# A minibinder against a bacterial nuclear transport factor 2 family protein

Target sequence: MSTVENKKLIQDVFAAWARGDGAAFFNTLADDVRWTVIGSCPVSRTYTSRQQFLEGAAKPLSEKLAGPIQPTVRNVIAEGDSVVVQWDGRATTKAGKPYNNSYCWVMRLENGKVKEGTAYIDTELVSELWRS

Starting binder, 63 residues: SDEPFTEEEEYLLEVLARRYPSFSGFSTIEDKRLLLEIYAAQGFLDAAVRREARELRRRRRRQ

Co-folded model of the target and the binder:
Amino acid sequence: MSTVENKKLIQDVFAAWARGDGAAFFNTLADDVRWTVIGSCPVSRTYTSRQQFLEGAAKPLSEKLAGPIQPTVRNVIAEGDSVVVQWDGRATTKAGKPYNNSYCWVMRLENGKVKEGTAYIDTELVSELWRS
Amino acid sequence: SDEPFTEEEEYLLEVLARRYPSFSGFSTIEDKRLLLEIYAAQGFLDAAVRREARELRRRRRRQ
């Protein structure tokens, strides 16, 4: 797919997520995706499959939140096979506290799927959530 | 080690697939079960979804 097509695909994914189709991002991941969460919070590592990422990060995070993360896209930049999204996530923890993280996702696409990605996030917010 | 879904789970999956198009991108039992667990944790299995699943089950049990 072209750079323009990759950019649109990712923009459409975030729009679907914002409308409540919470699996939109997960469906975009290749089965053998390499997804890295930066830093040293409880979910920080490289996941080497979609299943590993869902089990190791998405599910445990979802279990600590009262509902899905609501995304707001700030910027989308695409070049070559890469798409970069700067976005904010709003959610509430099960304890009733805000969980408002800020993200920069750097993704490389192949054949309309995210093959590699790195999530730059506020890892202290995640560590605080695991302690609560 | 793909255990079959229960009848209740099958109706929940059908309702979720109708409401959320991205669910169709998951084909294996393991992936669907994991997605169902995540959806449950995120509150997507609310009272309205559960009522719709029970109604679908009732319609199909009626001959």

The site was mostly helical. On the target, it comprised a patch from Gly20 to Asn27, nearby Asp31, a helical face from Arg50 to Glu63, and loop residues including Pro68 and Lys94. The binder met it mainly through helix 3, helped by helix 2 and neighbouring loops. All structures and effects described here come from computed models of the interface, not from measurements.

## The surface from Arg50 to Lys59

The first step, F26H with D31S, reduced predicted binding. The binder's loop residue Phe26 had rested against target Phe26, Asn27 and Arg50, whereas the more polar histidine kept only Arg50. In helix 3, serine removed a like-charge pairing with target Asp31 but also the salt bridge to target Arg50. Either lost contact could have mattered, and neither mutation was kept.

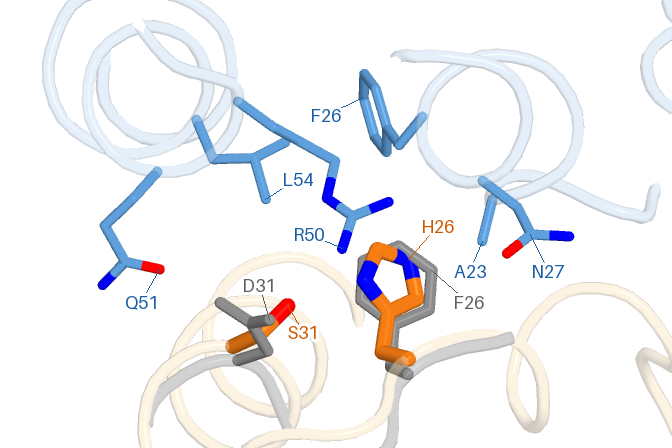
F26H and D31S near target Phe26, Asn27 and Arg50, with old side chains gray, new ones orange and target residues blue. The close-ups each come from a single predicted structure, whose polar contacts are dashed; the text follows the consensus of the predictions, so the two can differ.

With L34A and E37Q, both in helix 3, the binder underperformed by a wide margin in silico. Its Leu34 had lain across target Gln51, Leu54 and Glu55, and its Glu37 had paired with target Lys59. The variant could not be placed reliably, so its contacts were unknown and the starting design stayed.

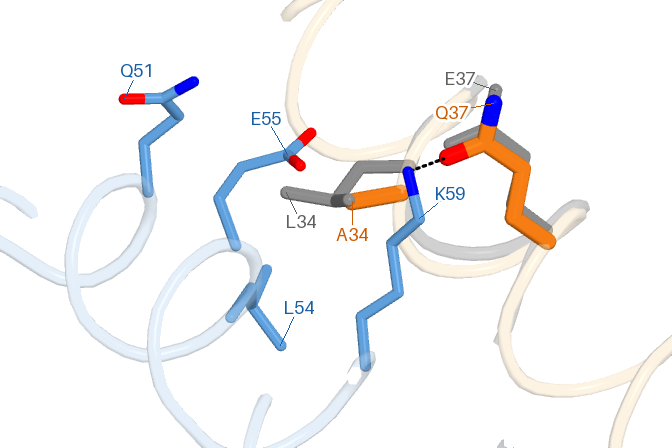
L34A and E37Q beside target Gln51, Leu54, Glu55 and Lys59.

L13F together with E30R improved predicted binding. In binder helix 3, Glu30 had only grazed target Gln51, but arginine lay against it and formed a salt bridge with target Glu55. Binder position 13, in helix 1, had no stable contact before or after. The new charge pair was the likelier explanation, though it was not isolated. This variant became the current lead.

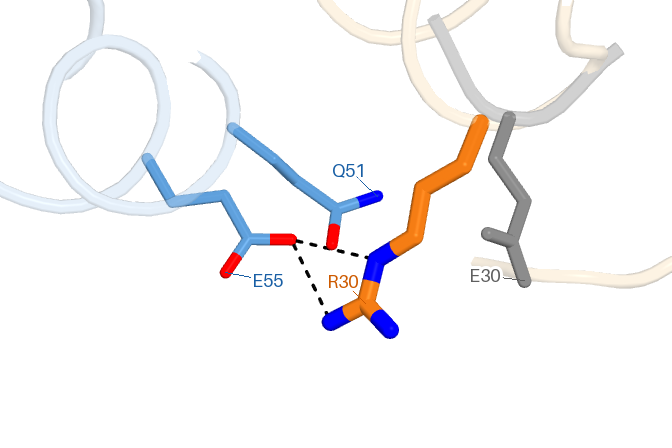
E30R with target Gln51 and Glu55.

The combination of F26M, R30Y and D31E left predicted binding about the same. Binder Met26 retained the phenylalanine's partners, and Tyr30 exchanged the salt bridge to target Glu55 for a hydrogen bond. Binder Glu31 still paired with target Arg50 and also reached Gln51 and Leu54. Gains and losses may have cancelled, and the set was not adopted.

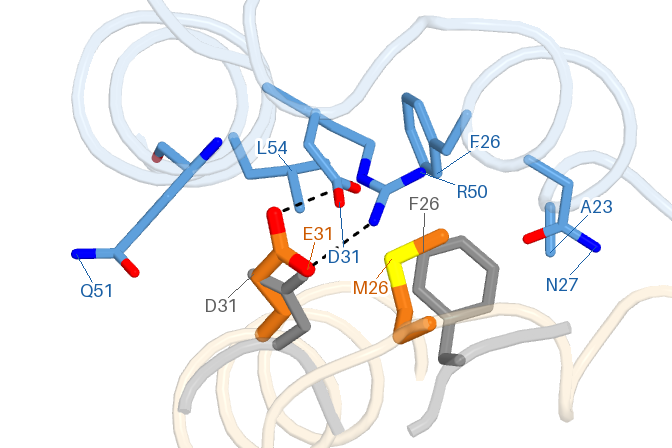
F26M and D31E among target Phe26, Asn27, Asp31, Arg50, Gln51 and Leu54.

## The flanks, from Gly20 to Pro68

E37Y, on its own, was predicted to bind worse than the current lead. The tyrosine still touched target Lys59 and hydrogen-bonded to Glu63, but the salt bridge was gone. Binder Ile38, Ala41 and Gln42 also lost contacts with target Leu54, Glu63 and Ser62, respectively, suggesting that the bulky ring disturbed the seating of helix 3. Glutamate stayed.

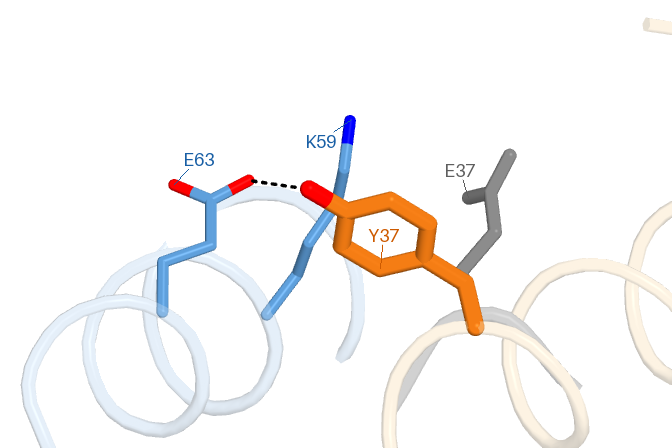
E37Y next to target Lys59 and Glu63.

Predicted binding was essentially unchanged by P21E and F44L, which were not retained. Binder position 21, in helix 2, only brushed target Asp21 with either residue. In the loop after helix 3, leucine leaned on target Pro68 as phenylalanine had, so that contact did not appear to need an aromatic ring.

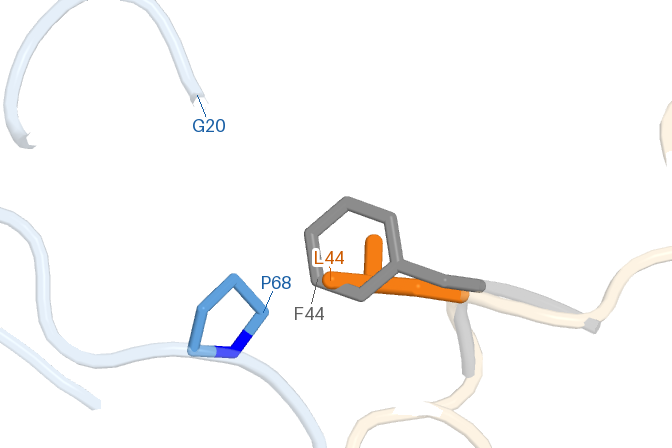
F44L with target Gly20 and Pro68.

The next step combined F26D, R30E and E37S, and predicted binding fell sharply. In an altered pose, binder Asp26 left target Phe26, Asn27 and Arg50 for a salt bridge with Lys113. The binder's salt bridges to target Glu55 and Lys59 disappeared, as did the contact of its Ile38 with target Phe26. The new ion pair evidently did not offset these losses, and the current lead stood.

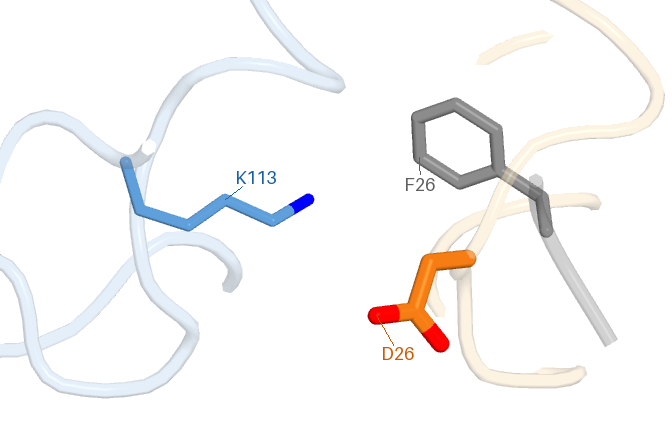
F26D and target Lys113, with the old binder laid onto the new pose.

S22P paired with F26L was predicted to bind far worse and was dropped. In helix 2, binder Ser22 had hydrogen-bonded to target Asp21 through both backbone and side chain while sitting against Ala23 and Ala24. Proline has neither a backbone NH nor a hydroxyl, which offered a plausible cause. However, no dependable complex emerged, and the smaller leucine at binder position 26 may have contributed.

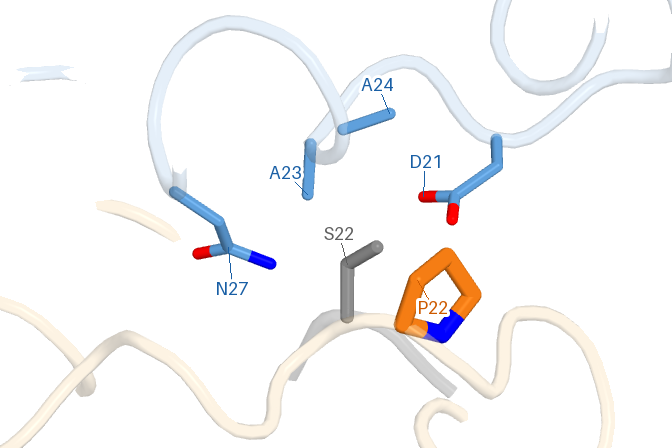
S22P near target Asp21, Ala23, Ala24 and Asn27.

## Around Arg50 and Gln51

D31E alone outperformed the current lead in silico. Like the aspartate, binder Glu31 formed a salt bridge with target Arg50 and lay near the like charge of target Asp31. Its extra methylene apparently gave it the reach to hydrogen-bond to the target's Gln51 backbone and press against Gln51 and Leu54. Although binder Ile38 lost touch with that leucine, the mutation was carried forward.

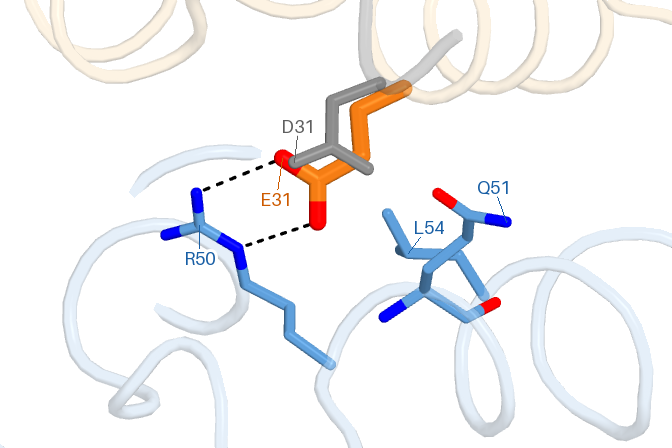
D31E against target Arg50, Gln51 and Leu54.

T28N, in the binder loop before helix 3, made no real difference to predicted binding. Both small polar side chains merely skimmed target Gln51, consistent with a peripheral position. Threonine was retained.

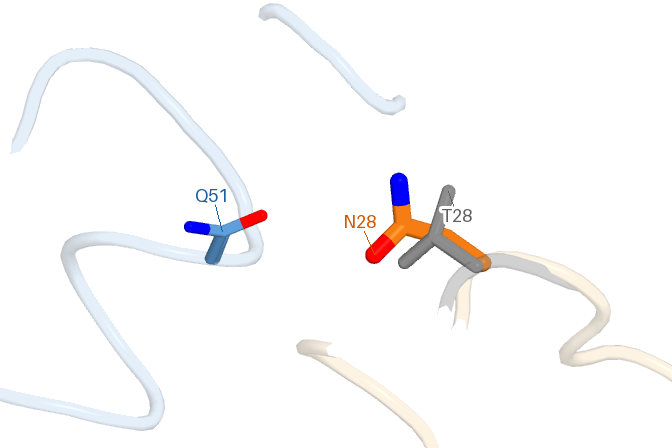
T28N beside target Gln51.

## The Gly20 to Ala24 patch and Pro68

With S22G and F23L in helix 2, the binder performed on a par with the current lead in silico. Binder Gly22 made a backbone hydrogen bond to target Asp21, though the serine's side-chain bond and its contacts with Ala23 and Ala24 were gone. Binder Leu23 took over from phenylalanine against target Ala23. The serine hydroxyl therefore seemed dispensable, but neither mutation was kept.

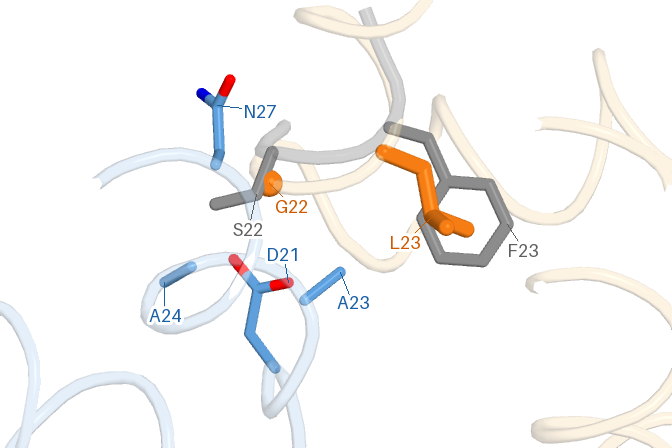
S22G and F23L by target Asp21, Ala23, Ala24 and Asn27.

E7D, Y39W and F44R together improved predicted binding, giving a new current lead. In helix 3, binder Trp39 stayed against target Ala23 but lacked the tyrosine's hydrogen bonds to the Gly22 and Ala23 backbone. Binder Arg44 kept the contact with target Pro68 and added a hydrogen bond to the Gly20 backbone, whose carbonyl suits such a donor. Position 7, in binder helix 1, had no lasting contact either way. No single mutation could be credited.

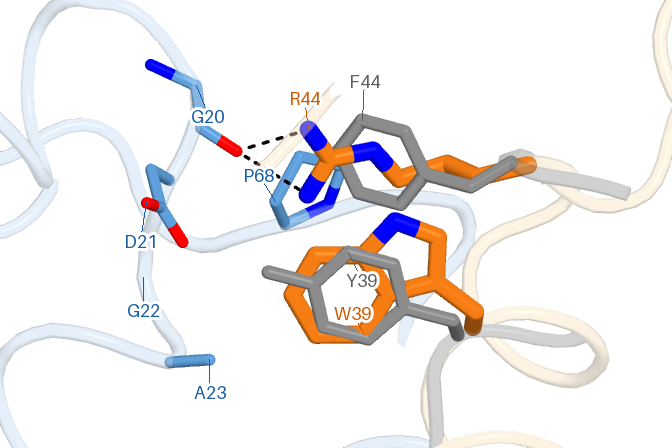
Y39W and F44R with target Gly20, Gly22, Ala23 and Pro68.

A large drop in predicted binding followed S22V, E31N and Q42Y, so the current lead remained. These mutations put a branched side chain beside target Asp21, removed the charge facing target Arg50, and placed a bulky ring where helix 3 met target Gly67 and Pro68. Without a trustworthy model of the complex, their effects could not be separated.

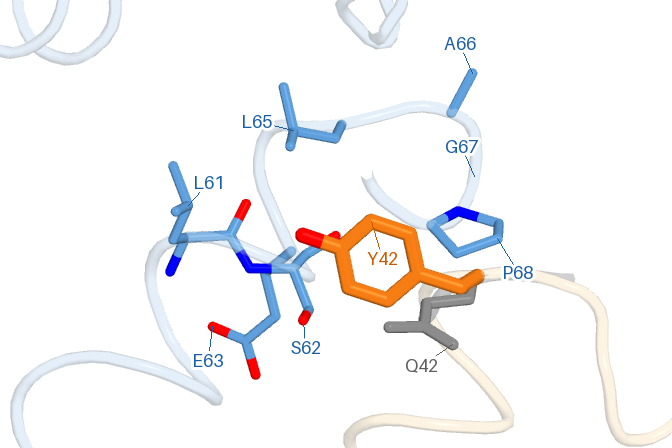
Q42Y near target Ser62, Gly67 and Pro68, with the variant laid onto the earlier design's pose.

## Leu54, Ala23 and Lys59

P21I with L34A underperformed heavily in silico and was set aside. Binder Ala34 scarcely reached target Leu54 and Glu55, which leucine had covered. Binder Ile21 gained a contact with target Ala23, but the surroundings rearranged: binder Tyr20 left target Gly20 and Asp21, while binder Gly25 hydrogen-bonded to target Asn27 and Arg50. As L34A had featured in another large loss, its missing bulk was the main suspect.

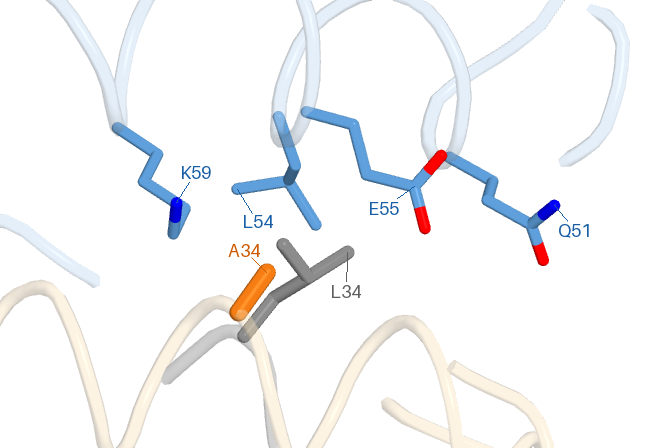
L34A facing target Gln51, Leu54, Glu55 and Lys59.

Tested alone, F23L left predicted binding about level. Leucine met target Ala23 as phenylalanine had, although binder Ile38 lost its contact with target Phe26. Either hydrophobic side chain seemed adequate against that small methyl group, and the phenylalanine stayed.

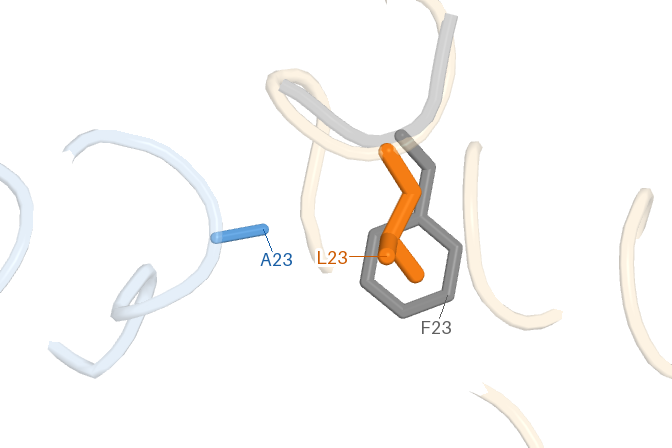
F23L against target Ala23.

The binder was predicted to bind about equally well with E37Q, which was not adopted. Glutamine lost the salt bridge to target Lys59 but still lay along that side chain. The charge thus seemed optional, pointing to bulk as the problem with E37Y and to L34A as the main cause of the loss when it accompanied E37Q.

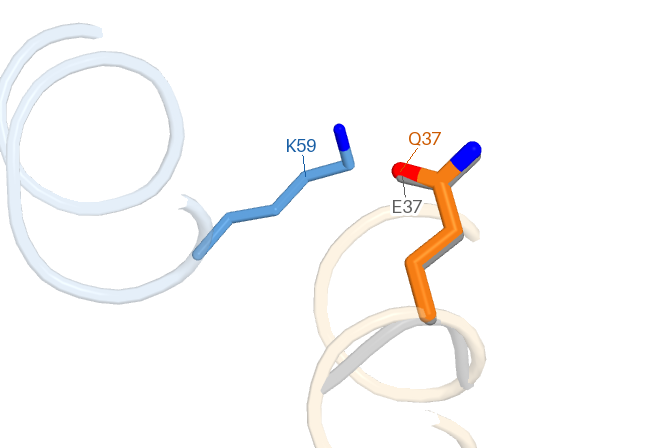
E37Q with target Lys59.

L34E and A41G, both in helix 3, greatly reduced predicted binding, and the variant's placement was uncertain. Glutamate would bring a negative charge to target Leu54 and Glu55, where leucine had fitted. Binder Ala41 had touched target Ser62 and Glu63, with a backbone hydrogen bond to Lys94; glycine would remove its methyl group and could loosen the helix. Neither mutation was kept.

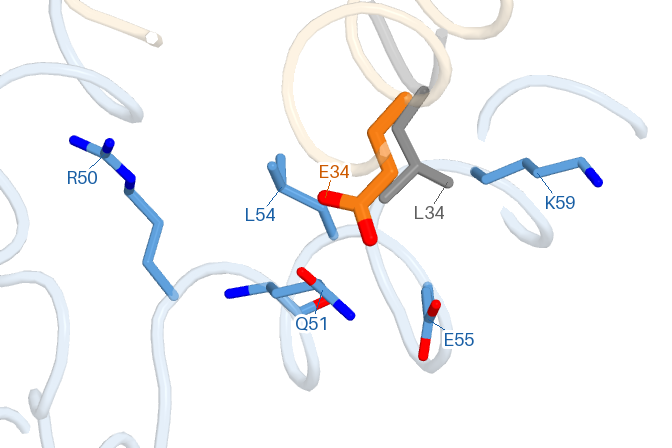
L34E near target Leu54, Glu55 and Lys59, with the variant laid onto the earlier design's pose.

## The resulting interface

The best design carried E7D, L13F, E30R, D31E, Y39W and F44R. Its interface was modelled with confidence, and it was predicted to bind far better than the starting binder.

Final sequence: SDEPFTDEEEYLFEVLARRYPSFSGFSTIREKRLLLEIWAAQGRLDAAVRREARELRRRRRRQ

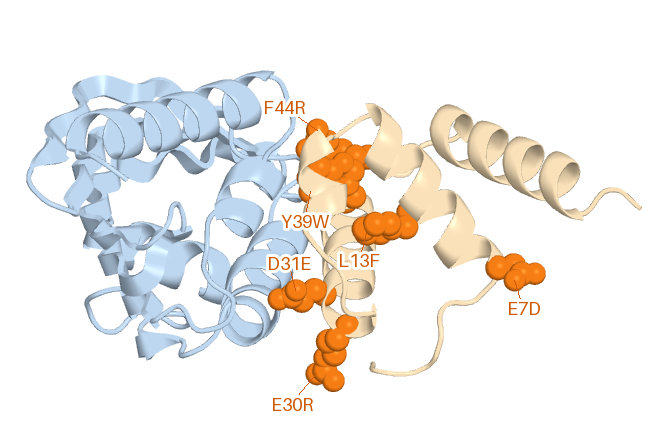
The whole final complex, with the target pale blue, the binder pale orange and side chains that differ from the start as orange spheres.

The predictions favored a hydrophobic core, with binder Leu34 against target Leu54 and Glu55, and binder Phe26, Leu35 and Ile38 around target Phe26. Beside it, they favored long charged side chains: binder Glu31 facing target Arg50 and Gln51, the only isolated gain, and probably binder Arg30 facing target Glu55. Binder Trp39 and Arg44, near target Ala23 and Gly20, were supported only as part of a group.

In the models, binder position 22 accepted serine or glycine, each offering a backbone hydrogen bond to target Asp21. Position 23 accepted phenylalanine or leucine, and position 37 glutamate or glutamine but not tyrosine. The predictions also argued against shrinking or charging binder Leu34, polar residues at 26, removing the charge at 31, and proline or valine at 22, although each of these was tested only alongside other mutations.